Q: What surface does the binder cover on this target, an Spx/MgsR family RNA polymerase-binding regulatory protein from Hirschia?

The target's sequence: MIKMTGLKSCDTCRKAQKWLKENELEFSYRDVKADGVPVQDLEKYVAELGWEKVINKASKTWRELNDDQKSDIDASKAVALLQDNPSLMKRPLFEIGDKLVLGFRDAQKEEILSLK

The starting minibinder's sequence: DEEDVIEVAQTIFEEIIEEDDFDIDESDIEDMGLDEEEFYYLLYLIEKRIIKVARKKSSKKGRKILRKLIRIYFKIRKYVYKKFLKR

Predicted structure:
């Protein structure tokens, strides 16, 4: 029912999986690197949330991009950047039906429980 | 290095102004890829911004910015304590 996209090495993603199990919430898990994220999913995430919310501009991966890569970003360019650099994507991301929940704080936990 | 920290701080400040609901979690902080000394410098830069905003005349927008800065400051400080001091 819940689709979670995360990264194996991310402590927050591991805590989220444990939390889902503890609350008896059925979920599937996808790793941004090992499994990859289909382009159509990236397009959905960028369209619904906006690329500024999906891309982590505070990340080391972002700082390693050149100035041209970081300028004049639109939805199409953001999807391309995320395809080439999966670590740019903020995580964990939860999909519950048509709804997207990004992050794993108390507000997101409340939102996940309310949508289940 | 110092330039990396300044860039991270600038990003945080811009996001706080541009997004009403901007927030970060532990995975966002981990992704910054900073070492312990760099995190201390980041906390210093955020604290400096908090003081600057707090000294300005009170406004609804300014109070929102101040609350977000303080929230993010303590999240990063908690992460740094857990990662580097708690061992």
């Amino acid at each position: 029912m819940i689709k979670m996209t995360g990264l194996k090495s991310c402590d927050t993603c591991r805590k989220a999986q444990k939390w889902l199990k503890e609350n008896e919430l059925e979920f599937s898990y996808r790793d941004v690197k090992a499994d990859g994220v289909p382009v159509q999913d990236l397009e959905k995430y960028v369209a619904e949330l906006g690329w500024e919310k999906v891309i982590n501009k505070a990340s080391k991966t972002w700082r390693e991009l050149n100035d041209d890569q970081k300028s004049d970003i639109d939805a199409s360019k953001a999807v391309a950047l995320l395809q080439d650099n999966p670590s740019l994507m903020k995580r964990p991301l939860f999909e519950i039906g048509d709804k997207l929940v990004l992050g794993f704080r108390d507000a997101q936990k409340e939102e996940i429980l309310s949508l289940k | 290095d110092e330039e990396d920290v300044i860039e991270v701080a600038q990003t945080i400040f811009e996001e706080i102004i541009e997004e009403d609901d901007f927030d970060i979690d532990e995975s966002d902080i981990e992704d910054m890829g900073l070492d312990e000394e760099e995190f201390y410098y980041l906390l210093y830069l955020i604290e400096k911004r908090i003081i600057k905003v707090a000294r300005k005349k009170s406004s609804k927008k300014g109070r929102k910015i101040l609350r977000k800065l303080i929230r993010i400051y303590f999240k990063i400080r908690k992460y740094v304590y857990k990662k580097f001091l708690k061992r």

A: It covers a patch of loops and helices rich in lysine and arginine, including the target's Lys53, Lys57, Arg63, Arg91 and Arg105. Every structure and binding outcome here is computed, with no affinity measurements to back it.

Q: What does Glu7→Asp/Asp21→Ala/Ser27→Asp do to the starting binder?

A: It is predicted to weaken binding. Originally, Glu7 rests against target Arg63, Asp21 forms a salt bridge with target Lys53, and Ser27 hydrogen-bonds to the backbone of target Arg91. Alanine cannot keep that bridge, but the mutant's placement is too uncertain to blame any one swap.

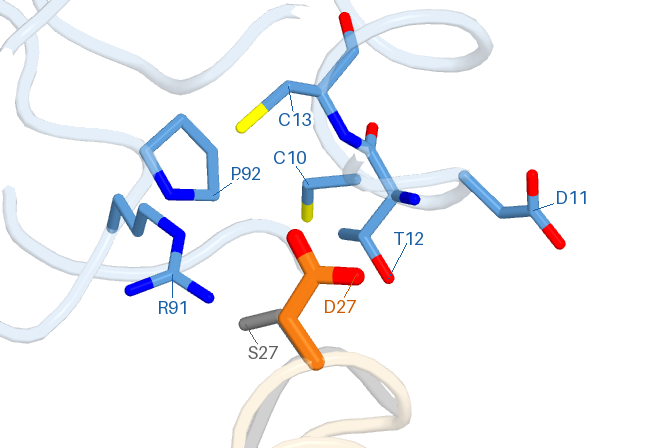
Ser27→Asp overlaid on the earlier pose near target Thr12 and Arg91, with the old side chain gray, the new one orange and target residues blue. Throughout, dashed lines are the polar contacts of just the one model drawn; the text goes by what most predictions agree on, which may be fewer bonds.

Q: And Glu7→Asp alone, in the first helix?

A: Predicted affinity decreases. Aspartate keeps the charge but is a carbon shorter and only grazes target Arg63, so reach seems to matter here. The starting binder remains the baseline.

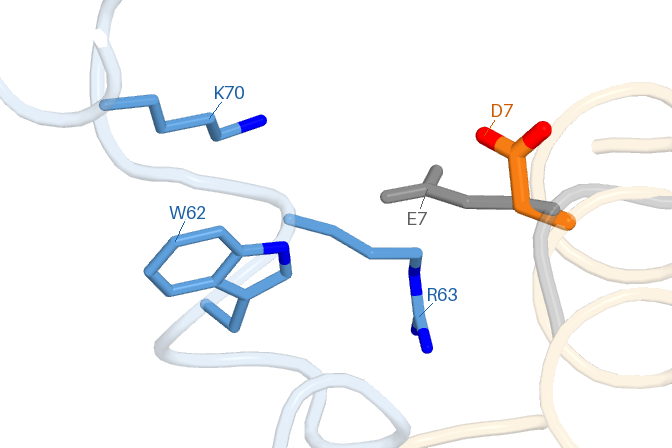
Glu7→Asp beside target Arg63 and Lys70.

Q: How about Met32→Lys, in the second helix?

A: Predicted affinity decreases sharply. Methionine lies against target Ala58 while its backbone hydrogen-bonds to target Arg63. No reliable pose emerges for the mutant, but a positive charge plausibly suits this nonpolar contact in basic surroundings poorly.

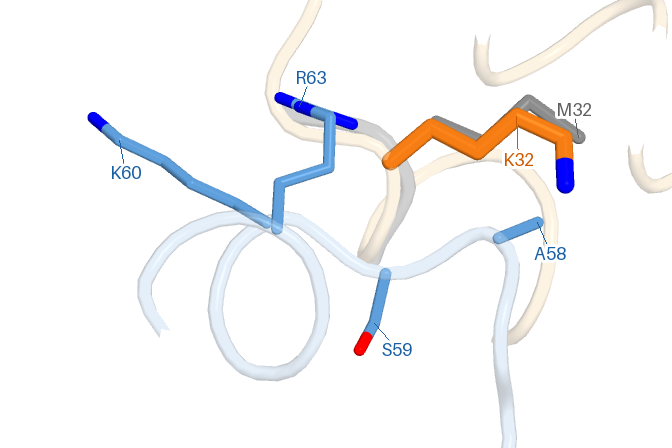
Met32→Lys overlaid on the earlier pose near target Ala58 and Arg63.

Q: What happens with Asp4→Asn/Thr11→Val/Lys75→Thr?

A: This mutant is predicted to strengthen binding and becomes the baseline. Asn4 stays against target Arg63 without the old salt bridge, and Val11 keeps threonine's contacts with target Lys57 and Ala58, offering a methyl in place of a hydroxyl. Thr75 removes a positive charge near target Arg105, and binder Asp28 gains a backbone hydrogen bond to target Asn56. Better nonpolar packing and less repulsion could both contribute.

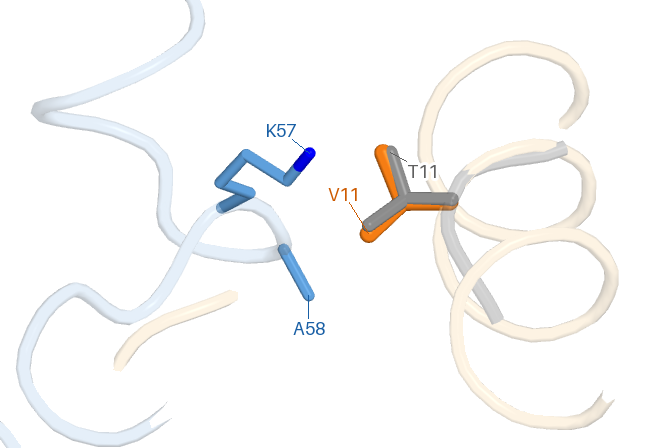
Thr11→Val beside target Lys57 and Ala58.

Q: What about Val8→Trp/Glu19→Arg?

A: It is predicted to weaken binding greatly. Val8 only brushes target Ala58 and Arg63, and Glu19 sits near the similarly charged target Glu52. Arginine might have relieved that repulsion and tryptophan may be too bulky, but without a dependable pose neither idea can be checked.

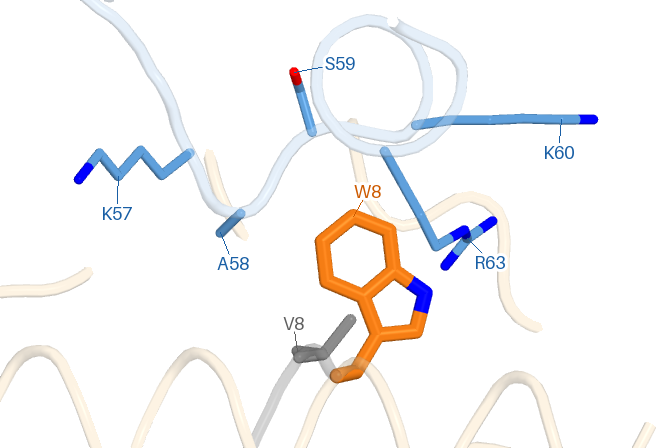
Val8→Trp near target Ala58 and Arg63.

Q: And Glu26→Asp, in the second helix?

A: Predicted affinity increases, making this the new baseline. Glutamate's salt bridge to target Lys15 gives way to faint contact with target Thr12 and Lys15, while binder Glu7 gains a bridge to target Lys70. The local contacts do not readily explain the gain.

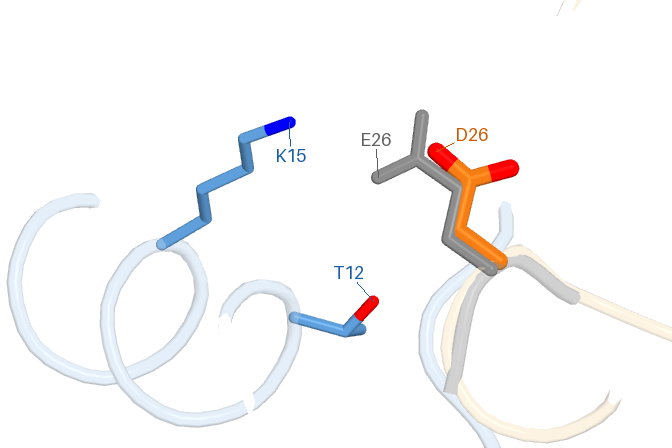
Glu26→Asp beside target Thr12 and Lys15.

Q: What comes of Glu15→Gln/Glu19→Gln?

A: Predicted affinity is essentially unchanged, so neither swap is kept. Gln15 turns a marginal contact into a hydrogen bond with the backbone of target Glu52, while Gln19 loosens glutamate's packing against target Lys53. The effects may cancel.

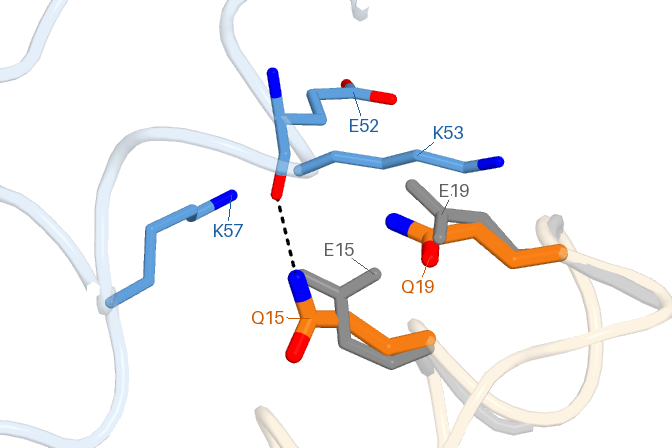
Glu15→Gln/Glu19→Gln near target Glu52, Lys53 and Lys57.

Q: How does Asp23→Asn/Glu30→Arg fare?

A: Predicted affinity decreases steeply. Asn23, in the binder's loop after the first helix, still touches target Arg105 but loses the salt bridge. Arg30 exchanges repulsion from target Asp11 for repulsion from target Arg91. Both swaps remove negative charge facing a basic surface, a likely cost.

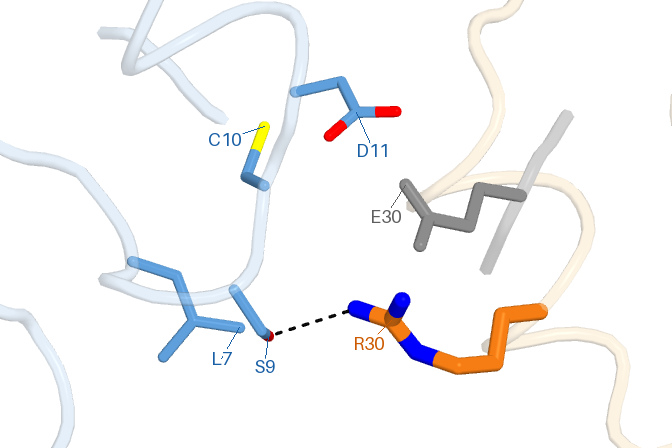
Glu30→Arg near target Ser9, Cys10 and Asp11.

Q: And Val8→Ala/Glu19→Asn/Ser27→Met?

A: Together they are predicted to weaken binding. Ala8 settles against target Arg63, but Asn19 loses contact with target Lys53. Met27 lies against target Lys90 and Arg91, giving up the hydrogen bonds that Ser27 made with target Thr12 and Arg91. The new packing apparently fails to compensate.

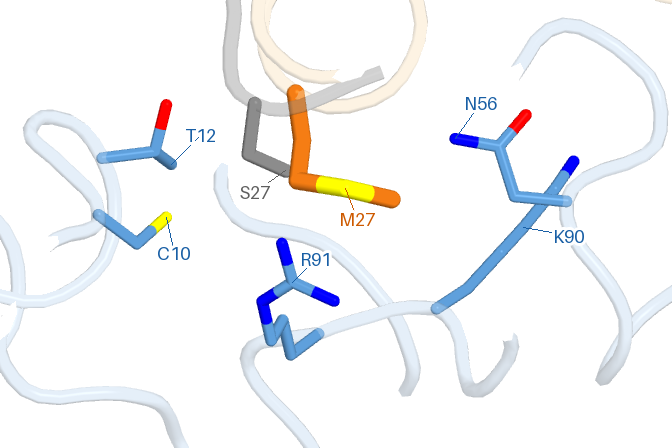
Ser27→Met near target Thr12, Lys90 and Arg91.

Q: What does Ile16→Thr/Glu19→Gln/Asp25→Asn do?

A: It is predicted to strengthen binding, and all these swaps enter the baseline. Position 16 makes no lasting contact either way. Gln19 leaves target Lys53 to hydrogen-bond with the backbone of target Glu52, and Asn25 shifts its hydrogen bond from the backbone of target Phe104 to that of Arg91. Amides can donate to backbone carbonyls as carboxylates cannot, which may help. Nearby, the binder's Asp23 backbone, Asp26 and Ser27 form new hydrogen bonds with target Lys90, Thr12 and Arg91 respectively, though Ser27 loses its earlier ones.

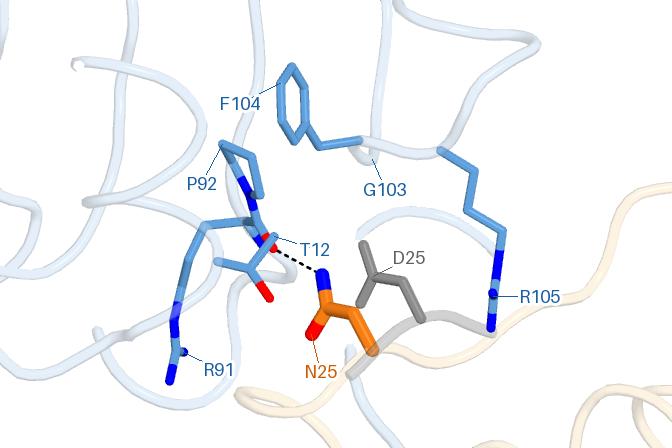
Asp25→Asn near target Arg91, Phe104 and Arg105.

Q: What about Asn25→Ala/Asp26→Phe/Lys82→Arg?

A: A large decrease in predicted affinity follows. Ala25 and Phe26 make no stable contact, forfeiting hydrogen bonds to target Arg91 and Thr12. Arg82, like lysine, sits near the positive target Lys15. The lost polar contacts are the likelier cause.

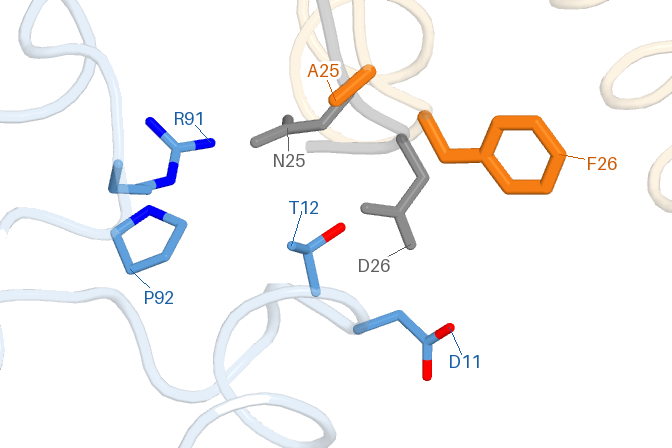
Asn25→Ala/Asp26→Phe near target Thr12 and Arg91.

Q: And Val8→Lys/Gln19→Met/Asp23→Gln?

A: This mutant is predicted to weaken binding substantially. Lys8 stays peripheral, Met19 drops the hydrogen bond to target Glu52, and Gln23 abandons target Arg105 and Lys90, just grazing target Gln108. Binder Asn25 and Asp26 lose hydrogen bonds too, suggesting that the whole loop loosens.

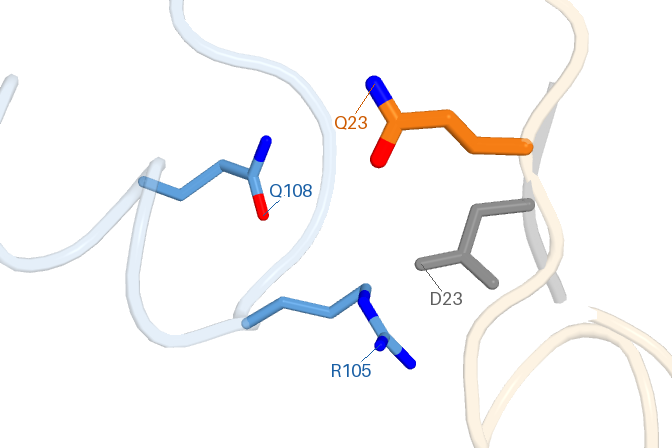
Asp23→Gln near target Arg105 and Gln108.

Q: What happens with Val11→Phe, in the first helix?

A: Predicted affinity decreases. Phenylalanine meets the same target Lys57 and Ala58, but binder Glu15 loses the salt bridge it has with Lys57 in this baseline. The ring may crowd a spot where valine fits.

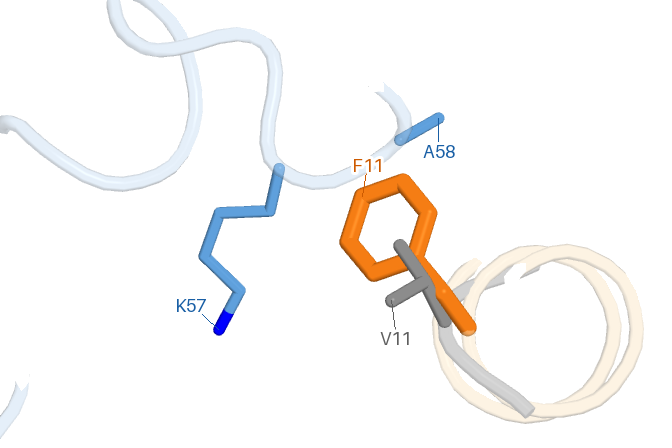
Val11→Phe against target Lys57 and Ala58.

Q: How about Gln19→Phe/Asp21→Ile, both in the loop?

A: The pair is predicted to weaken binding. Phe19 loses the hydrogen bond to target Glu52, and Ile21 replaces the salt bridge to target Lys53 with packing against Glu52 and Lys53. Nonpolar groups seem poor substitutes on this charged edge.

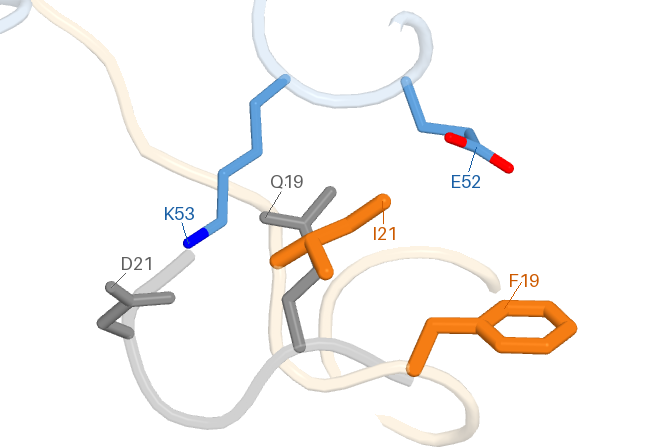
Gln19→Phe/Asp21→Ile near target Glu52 and Lys53, with the old binder overlaid on the new pose.

Q: And Leu34→Lys, in the loop after the second helix?

A: Predicted affinity decreases markedly. Leucine hardly contacts target Arg63, but lysine brings a like charge close to it. Binder Glu7 loses its packing there, and the binder's Asp23 and Asn25 lose hydrogen bonds, so repulsion may unsettle the wider interface.

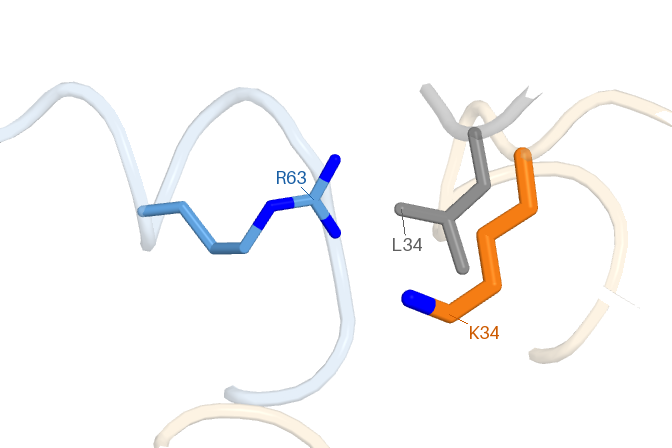
Leu34→Lys beside target Arg63.

Q: What does Glu7→Ile/Glu18→Lys do?

A: Predicted affinity increases, and both swaps join the baseline. Ile7 retains the packing against target Arg63, suggesting that contact matters more than charge there. Glu18 had no consistent partner, whereas Lys18 forms a salt bridge with target Glu52, despite the nearby target Lys57. Either swap could carry the gain.

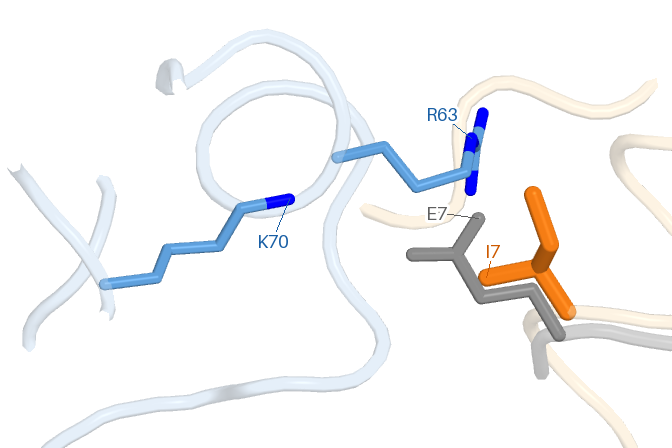
Glu7→Ile near target Arg63 and Lys70.

Q: What about Asp21→Asn/Asp28→Gly/Gly33→Asn?

A: It is predicted to weaken binding severely. Asn21 and Gly28 give up salt bridges to target Lys53 and Lys90, although Gly28 keeps the backbone hydrogen bond to target Asn56. Asn33 adds packing against target Lys60, apparently too little in return. Glycine may also destabilize the second helix.

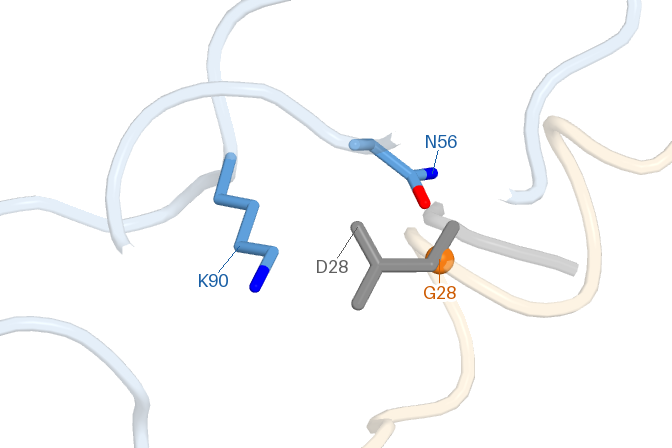
Asp28→Gly near target Asn56 and Lys90.

Q: And Glu15→Asp/Asp21→Asn/Asp23→Asn?

A: Here predicted affinity decreases greatly. The salt bridges to target Lys57, Lys53 and Arg105 all vanish, as do those from binder Lys18 and Asp28. Asp15 is presumably too short, and the asparagines lack the charge.

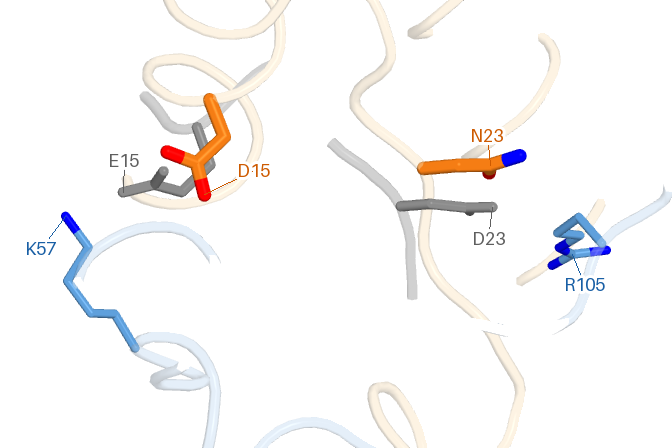
Glu15→Asp/Asp23→Asn near target Lys57 and Arg105.

Q: How does Val11→Met/Asp26→Tyr/Ser27→Trp fare?

A: These swaps are predicted to weaken binding considerably. Met11 keeps valine's contacts, but Tyr26 loses aspartate's hydrogen bonds to target Asp11 and Thr12. Trp27 spreads over target Thr12, Arg91 and Pro92 and bonds to the Arg91 backbone, while the binder's Gln19, Asp23 and Asn25 lose hydrogen bonds. The large rings probably displace the loop.

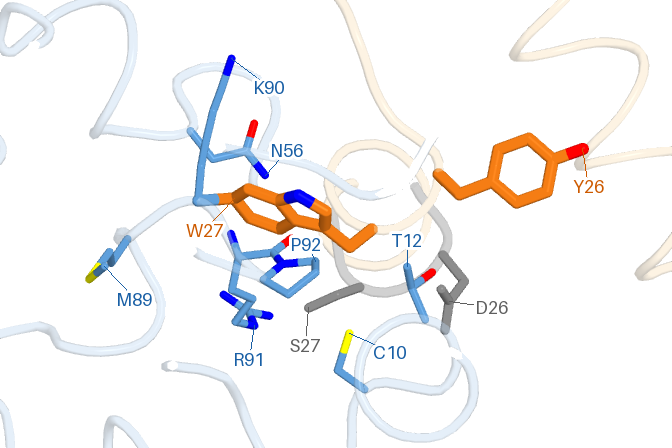
Asp26→Tyr/Ser27→Trp near target Thr12, Arg91 and Pro92.

Q: Which design comes out best overall?

A: The baseline carrying Asp4→Asn/Glu7→Ile/Thr11→Val/Ile16→Thr/Glu18→Lys/Glu19→Gln/Asp25→Asn/Glu26→Asp/Lys75→Thr. Its predicted affinity is far above the starting binder's, and its interface is modelled with confidence.

Its sequence: DEENVIIVAQVIFEETIKQDDFDINDSDIEDMGLDEEEFYYLLYLIEKRIIKVARKKSSKKGRKILRKLIRIYFTIRKYVYKKFLKR

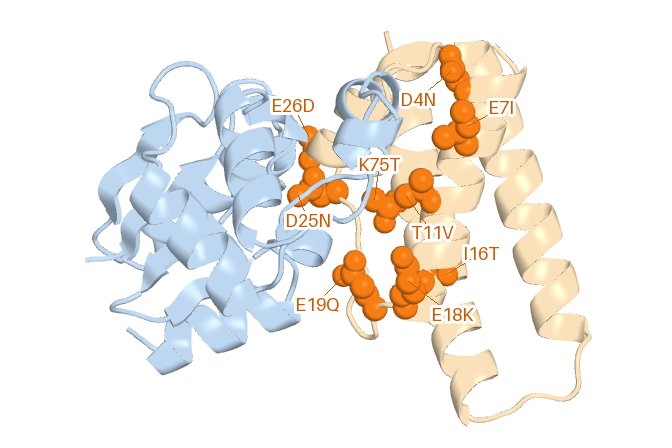
The final complex, with the target pale blue, the binder pale orange and the side chains that differ from the start as orange spheres.

Q: So what does this target want from a binder?

A: The predictions favor acids facing its basic residues: binder Glu15 at target Lys57, Asp21 at Lys53, Asp23 at Arg105 and Asp28 at Lys90, with Asp31 at Arg91 present but never varied. They favor small polar side chains at the binder's Asn25, Asp26 and Ser27, hydrogen-bonding around target Thr12 and Arg91, and the binder's Lys18 and Gln19 facing target Glu52. Much of this rests on combined swaps, so individual contributions are uncertain.

Around target Ala58 and Arg63, they favor moderately sized nonpolar groups, namely the binder's Ile7, Val11 and Met32. They disfavor lysine at binder positions 32 and 34, shortening Glu7 to aspartate, aromatic bulk at 11, 26 and 27, and removing the loop's negative charges at 21 and 23.